# Mutating a minibinder against a Pam3 gp18 domain protein

The target is a cyanophage baseplate Pam3 plug gp18 domain-containing protein from Halobacteriales.

Target sequence: MTVETIPIPTEKAKRKEPIRLETTELDAWPGHRFEIRFDWNGQLDRWVLRLTHVETGREFVRAPACLMREYALDPYVTFVLFDPANQAERVTPENLGDGVELGVFPGPGGGS

Starting binder: MERFKKELTRLYKELIKASGNKAKEVALEMNILKERAMRAMGREKAANLSKKASEFFKAAHDYNKDGKVSIEEVERLFEAFIEALN

In silico complex, binder last:
């Protein structure tokens, strides 16, 4: 399984500022780009994750950011938030990008 | 469960040799397999697997990062994690 990690700006996360990232050359699905957005929702006390396939403009995911949840953008890729040390209980402003990592791998539909 | 054990054992060998970002990527793949295995078992077995996995991943992280945990301890915890798949 081709697995990659995507760096998240920790200072923006700590300040609860909107985070917008765009992937570049993913081994998981070459030639395609994905926009990754994290927006802090103070009323829910949670990050909201939004995932968009850039080339089509389709938003596949708009959901609370949870650890080890597989966020599928079929047929392209799946994103997952994880703690390599398996110690975090939730995704927080303090740990997003700093302990909690964003991973990506080929979706169950597979690529070519 | 034998498929999960086989793949996790292969990945364990990669993990203990890895450093930096590669170690994180191997750990992610192992965590995905752990989550999928948990979904394929009963609640009590899944809770035990999750506990053993967390102990292993913590130790592996500390071993990879600064060597404060011995390879023998990581191996012992990996064996306990694999046993929890039974």
């Amino acid at each position: 399984m081709t697995v990659e990690t995507i760096p998240i700006p920790t200072e923006k996360a700590k300040r609860k500022e909107p985070i917008r990232l765009e992937t570049t050359e993913l081994d998981a699905w070459p030639g395609h780009r994905f926009e990754i957005r994290f927006d802090w929702n103070g009323q829910l006390d949670r990050w909201v994750l939004r995932l968009t396939h850039v080339e089509t403009g389709r938003e596949f995911v708009r959901a609370p950011a949870c650890l080890m949840r597989e966020y599928a953008l079929d047929p392209y890729v799946t994103f997952v938030l994880f703690d390599p040390a398996n110690q975090a209980e939730r995704v927080t402003p303090e740990n997003l990008g700093d302990g909690v990592e964003l991973g990506v791998f080929p979706g169950p539909g597979g690529g070519s | 469960m034998e498929r999960f054990k086989k793949e996790l054992t292969r990945l364990y060998k990669e993990l203990i040799k890895a450093s930096g970002n590669k170690a994180k990527e191997v750990a992610l793949e192992m965590n995905i397999l752990k989550e999928r295995a948990m979904r394929a078992m009963g609640r009590e077995k899944a809770a035990n697997l999750s506990k053993k996995a967390s102990e292993f991943f913590k130790a592996a992280h500390d071993y990879n990062k600064d060597g404060k945990v011995s390879i023998e301890e990581v191996e012992r915890l990996f064996e306990a994690f694999i046993e929890a798949l039974n």

All structures and binding effects here are computational predictions, and none is an experimental measurement.

## 1. I32→W, E35→K, R36→N, K58→R

On binder helix 2, I32 rests against target F105, E35 meets target M68, and R36 forms a salt bridge with target E70. K58, on helix 3, lies against target Q87.

The variant ranks worse than the starting design, which remains the incumbent. W32 contacts target M68 and E70 instead of F105, K35 only grazes M68, and N36 loses the bridge. R58 hydrogen-bonds to target A85, backbone to backbone, but this apparently cannot offset the changes on helix 2.

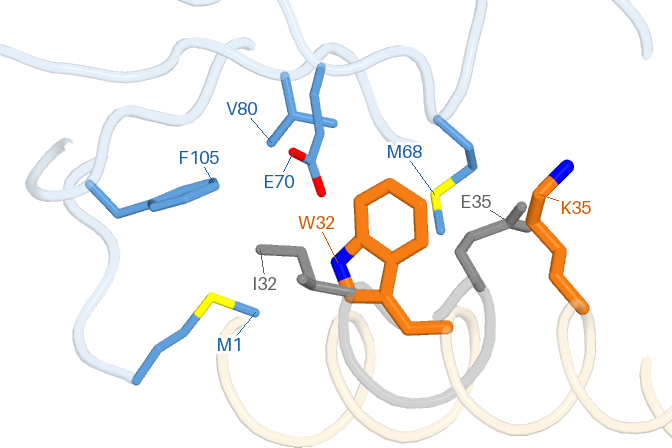
I32→W and E35→K near target M68, E70 and F105, with old side chains gray, new ones orange and target residues blue. Throughout, dashed lines are the polar contacts of just the one model drawn; the discussion ignores those that don't recur across predictions.

## 2. E35→A, R36→V, R39→G, F57→Y

Binder R36 and R39 both pair with target E70. E35 touches target M68, and F57, on helix 3, touches target N86.

This variant ranks far lower and yields no reliable binding arrangement. Removing both positive partners of target E70 is a plausible cause, and glycine may also weaken the helix.

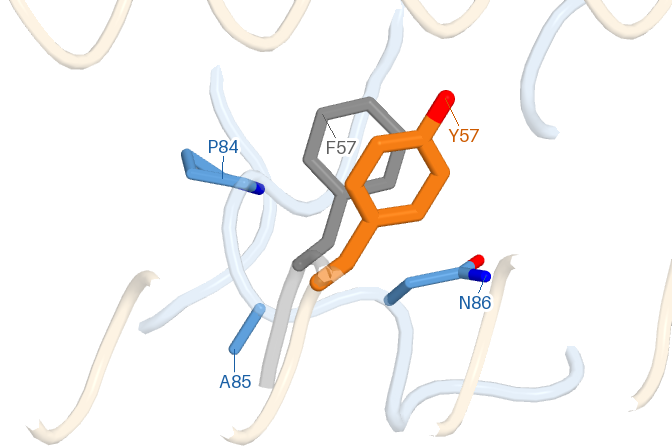
F57→Y beside target P84, A85 and N86.

## 3. L28→H, F57→M, K58→R, H61→N

Binder L28 sits on a hydrophobic patch of target V3, V80, F82 and G103. Along helix 3, F57, K58 and H61 meet target loop residues N86, Q87 and A85, respectively.

The prediction puts the variant far behind and cannot place it with confidence. Polar histidine may suit the patch poorly, though the loop-facing mutations could matter as much.

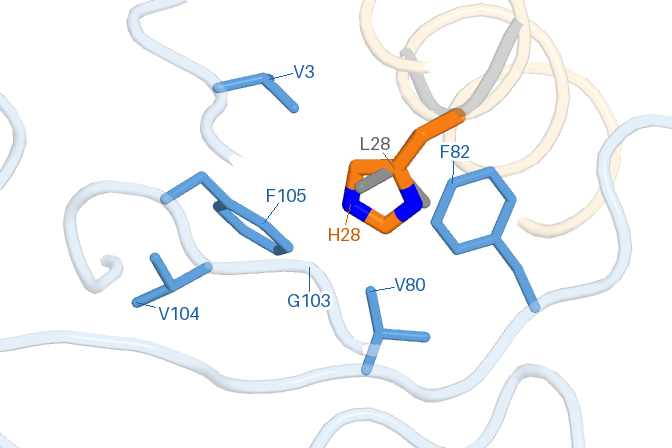
L28→H near target V3, V80, F82 and F105, overlaid on the incumbent's pose.

## 4. E25→S, L28→Y, S54→K

Binder E25 lies against target V3 and E4, L28 covers the hydrophobic patch, and S54 hydrogen-bonds to target N86.

The variant ranks about level with the incumbent and is not kept. Y28 extends to target M1, M68 and F105 and hydrogen-bonds to E70. S25 bonds to the target V3 backbone, while K54 forms a salt bridge with target E89. These gains may be cancelled by binder I32 losing target F105 and binder R36 losing target E70.

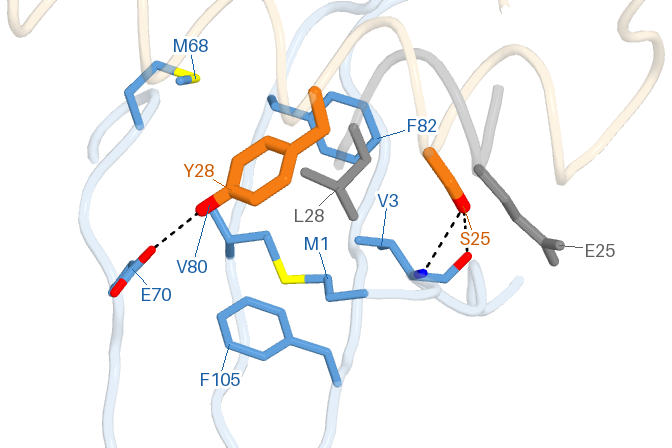
L28→Y and E25→S among target V3, M68, E70, F82 and F105.

## 5. E25→G, E35→D, R39→L

These mutations replace the binder residues facing target V3 and E4 (E25), M68 (E35) and E70 (R39).

The result ranks lower. G25 and D35 only brush target V3 and M68, and L39 makes no lasting contact. Shorter side chains and a missing salt bridge probably leave helix 2 less well held.

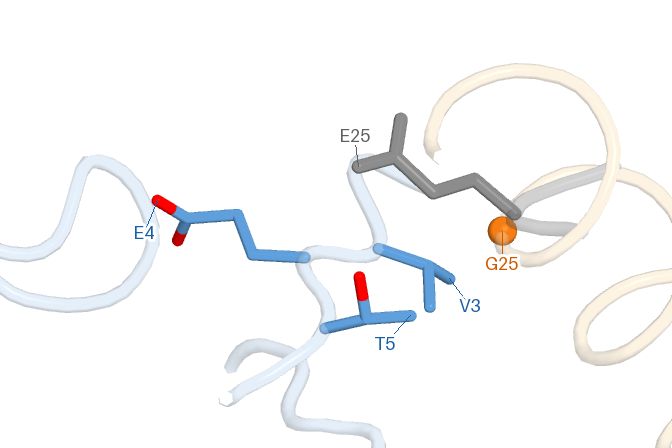
E25→G next to target V3, E4 and T5.

## 6. E25→M, A27→T, N31→D, K34→R

Binder E25 contacts target V3 and E4, and N31 contacts target M68. A27 and K34 sit just within reach of target P84 and N86, respectively.

The variant comes out far behind in the prediction. The contacts do not explain this: M25 keeps target V3, T27 engages P84, and D31 adds a hydrogen bond to N86. One possibility is that the charge of D31 is unwelcome beside nonpolar target M68.

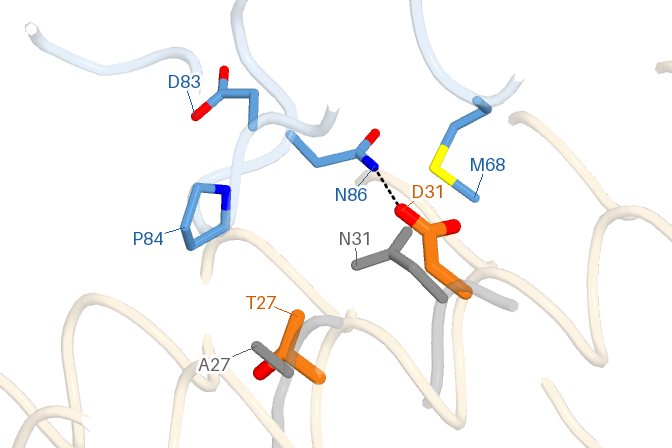
N31→D and A27→T near target M68, D83, P84 and N86.

## 7. N31→D, E35→H, K58→E

Binder N31 and E35 both touch target M68, while K58 runs along target Q87.

The variant ranks far worse, and its position on the target is uncertain. Binder D31 and E58 bring negative charge toward a target loop that already carries D83 and E89, so repulsion may contribute.

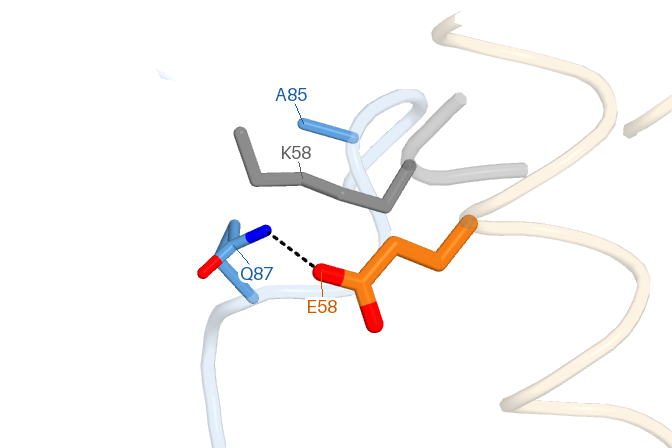
K58→E beside target A85 and Q87.

## 8. K24→V, E29→S, K58→Q

Binder K24 lies against target P84 and forms a salt bridge with target E101. E29 touches target M1, and K58 touches target Q87.

This combination ranks far below the incumbent. V24 contacts target F82 and P84 but cannot pair with E101, and S29 and Q58 make only glancing contacts. Losing both lysines probably hurts against this acidic surface.

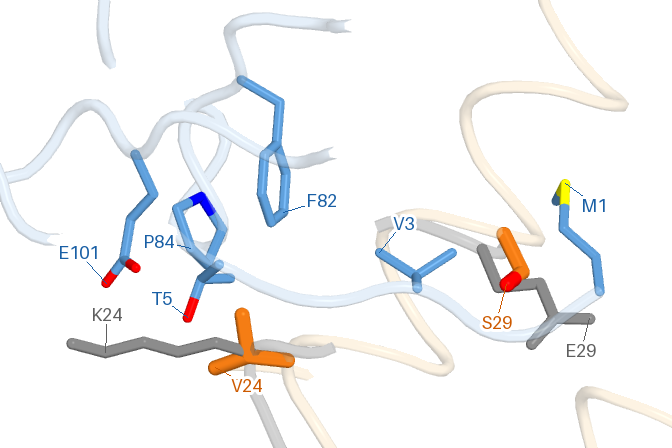
K24→V and E29→S near target M1, F82, P84 and E101.

## 9. E29→Y, N31→S, R39→F

In the incumbent, E29 meets target M1, N31 meets target M68, and R39 pairs with target E70.

The variant ranks worse. Y29 and S31 keep the same partners, but F39 finds no stable one, and binder N21 loses its hydrogen bond to target T5. The lost polar interactions are the likeliest cost.

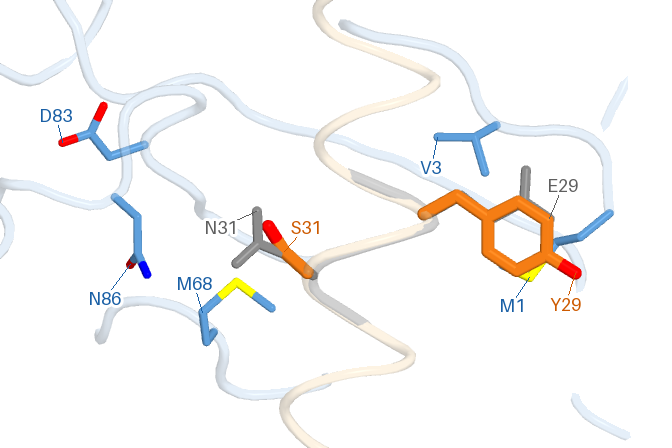
E29→Y and N31→S near target M1, V3, M68 and N86.

## 10. K24→F, L28→K, S54→D

Binder K24 pairs with target E101, L28 occupies the patch around target F82, and S54 bonds to target N86.

The variant falls far behind, with no dependable modelled complex. Each mutation is chemically suspect: F24 removes a salt bridge, K28 puts charge on a hydrophobic surface, and D54 adds an acid near target E89.

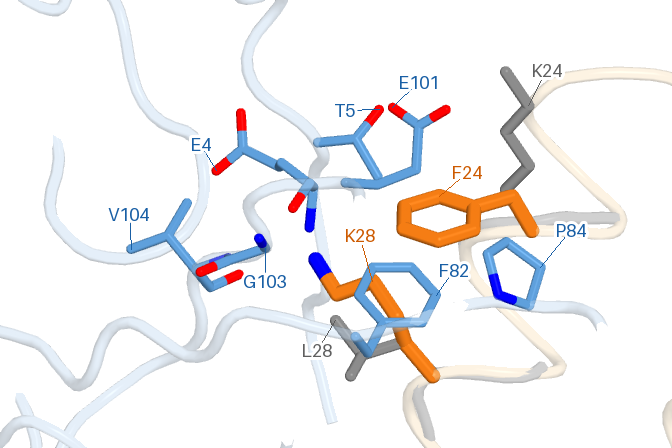
L28→K and K24→F near target F82, P84, E101 and G103, overlaid on the incumbent's pose.

## 11. E25→D, L28→F, F57→L

Binder E25 contacts target V3 and E4, L28 contacts the hydrophobic patch, and F57 contacts target N86.

It ranks far lower. F28 reaches target F105 and L57 keeps N86, but D25 only skims the target's N-terminus. Binder N21 also loses target T5, and binder I32 loses target F105. Unlike the tyrosine in variant 4, F28 has no hydroxyl for target E70, which may be part of the difference.

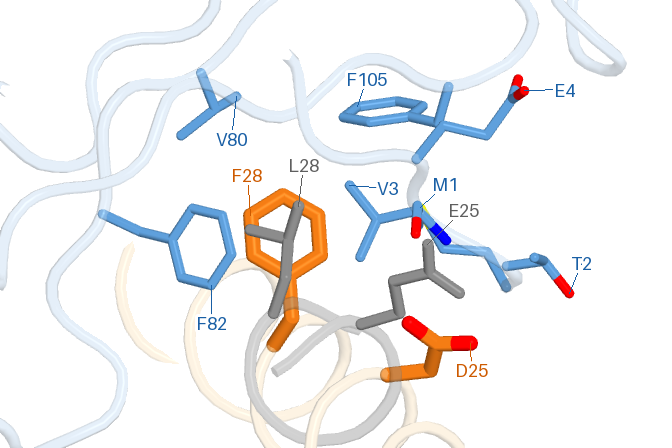
L28→F and E25→D near target V3, V80, F82 and F105.

## 12. E29→D, E35→D, K58→M

Binder E29, E35 and K58 rest against target M1, M68 and Q87, respectively.

The prediction ranks this variant far worse. D29 keeps target M1, whereas D35 and M58 make only faint contact. Aspartate is shorter than glutamate and less favorable in helices, which may compound the loss of lysine's charge.

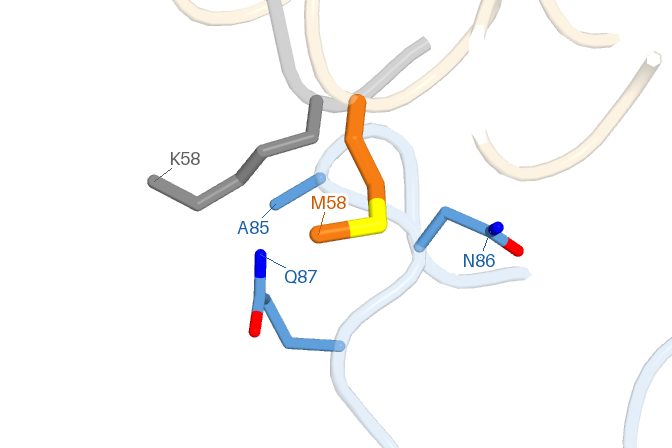
K58→M beside target A85, N86 and Q87.

## 13. N31→L, S54→K, H61→R

Binder N31 touches target M68, S54 hydrogen-bonds to target N86, and H61 touches target A85.

The variant ranks better and becomes the incumbent, carrying all three mutations forward. L31 spans target M68, F82 and N86. K54 makes a backbone hydrogen bond with target Q87 and a salt bridge with E89, while R61 keeps target A85 and F57 now reaches it too. Added hydrophobic contact and complementary charge probably both help, although no mutation is tested alone.

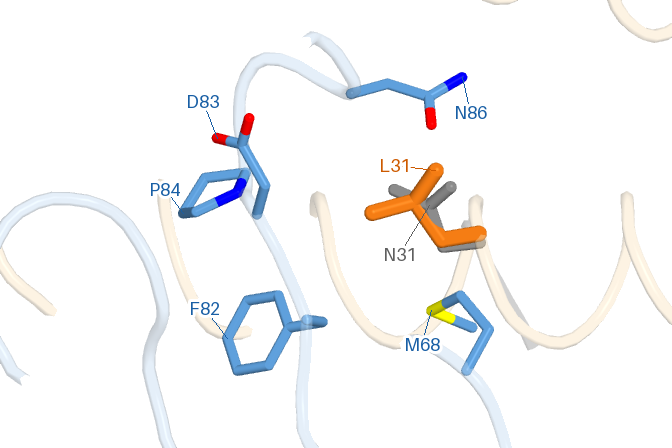
N31→L among target M68, F82, P84 and N86.

## 14. E25→Y, A27→Q, A53→Q, F57→W

In the new incumbent, E25 contacts target V3, A27 contacts target P84, and F57 contacts target A85 and N86. A53 is only marginally in touch with target N86.

The variant ranks far worse and has no credible docked position. Every replacement is larger, so crowding, particularly against the target loop, is a reasonable explanation.

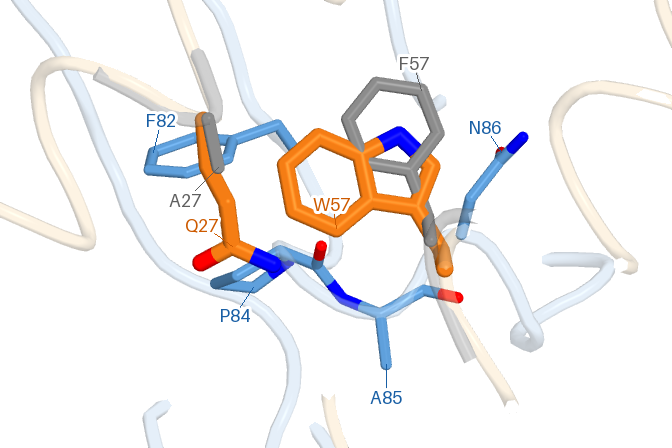
F57→W and A27→Q near target P84, A85 and N86, overlaid on the incumbent's pose.

## 15. L31→Q, M41→L, K54→N

Binder L31 contacts target M68, F82 and N86, and K54 engages target Q87 and E89. M41, in a binder loop, has no persistent target partner.

The variant comes out behind. Q31 hydrogen-bonds to the backbone of target D83 and P84 but gives up F82. N54 bonds to target N86 but loses the E89 salt bridge, and L41 stays off the interface. The new hydrogen bonds seem a poor trade for hydrophobic contact and charge pairing.

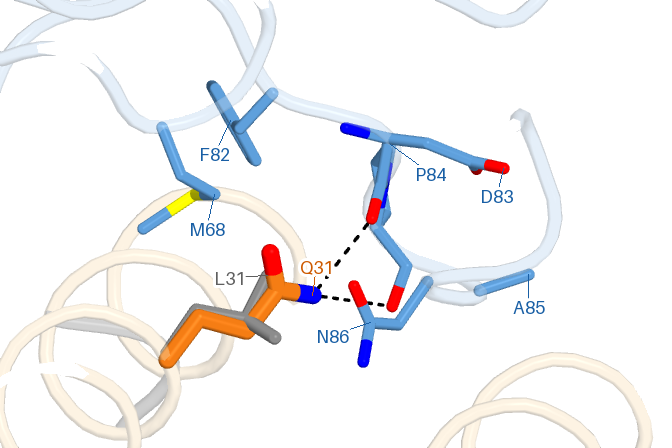
L31→Q among target M68, F82, D83, P84 and N86.

## 16. E14→Q, E25→S, L28→Y, I32→L

Binder E14, on helix 1, makes no regular target contact. E25 touches target V3, L28 covers the hydrophobic patch, and I32 touches target F105.

This variant ranks higher and takes over as the incumbent, with all four mutations. Y28 contacts target M1, M68, V80, F82 and F105 and hydrogen-bonds to E70, which binder R36 releases. S25 bonds to the target V3 backbone, L32 meets target M68, and Q14 remains away from the interface.

S25 and Y28 bring no net gain in variant 4, so their value may depend on their neighbors. Here L32 engages target M68 while Y28 takes F105, though the background differs in other ways too.

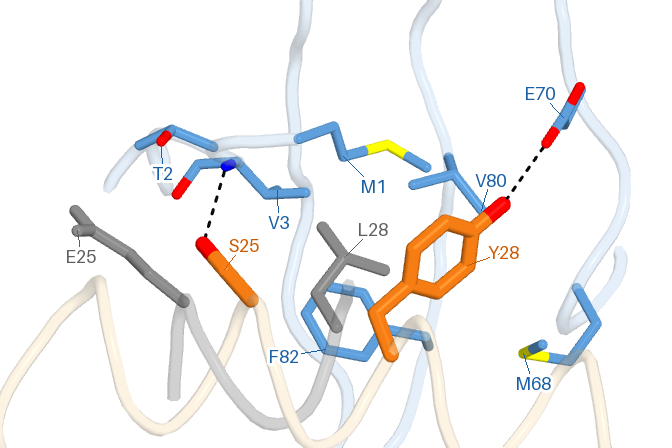
L28→Y and E25→S among target T2, V3, M68, E70 and F82.

## 17. Y28→M, E35→K, K58→R

Binder Y28 covers the patch and bonds to target E70. E35 touches target M68, and K58 lies along target Q87 with a backbone-to-backbone hydrogen bond to A85.

The variant ranks lower and is discarded. M28 retains target F82 and F105 but loses M68, V80 and E70. K35 bonds to the target M68 backbone, while R58 keeps Q87 without the A85 bond. Losing tyrosine's ring and hydroxyl may matter, but K35 and R58 also appear together in lower-ranked variant 1.

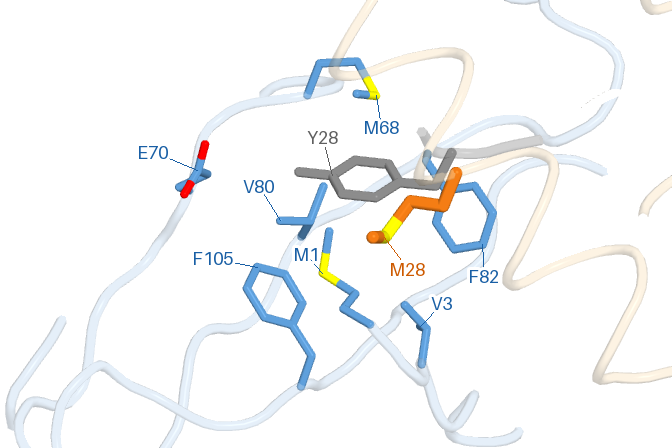
Y28→M among target M68, E70, V80, F82 and F105.

## The final design

Variant 16 is the best overall, ranking far above the start with a confidently predicted interface. It carries E14→Q, E25→S, L28→Y, N31→L, I32→L, S54→K and H61→R.

Final binder: MERFKKELTRLYKQLIKASGNKAKSVAYEMLLLKERAMRAMGREKAANLSKKAKEFFKAARDYNKDGKVSIEEVERLFEAFIEALN

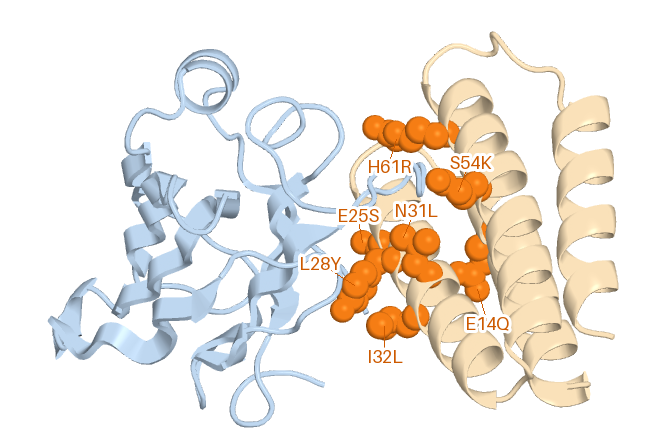
The final complex, with the target pale blue, the binder pale orange and side chains that differ from the start as orange spheres.

## What the predictions favor

Because mutations come in groups, these preferences are inferences. The predictions favor a helix laid across target M68, V80, F82 and F105. Tyrosine at binder position 28 covers this patch and reaches target E70, supported by leucines at 31 and 32. A small serine at 25 joins binder N21 and E29 in hydrogen-bonding to the target's N-terminal segment.

Around this core, they favor lysines at binder positions 24 and 54, paired with target E101 and E89. Binder A27, F57, K58 and R61 line the target loop from P84 to Q87. Every variant that replaces binder K24, A27, E29, E35, R39, F57 or K58 ranks lower, so these are best left in place, although R39 shows no salt bridge in the final model.

The predictions discourage charge on the hydrophobic patch, polar residues at binder position 31, aspartate in place of interface glutamates, and acids or extra bulk facing the target loop.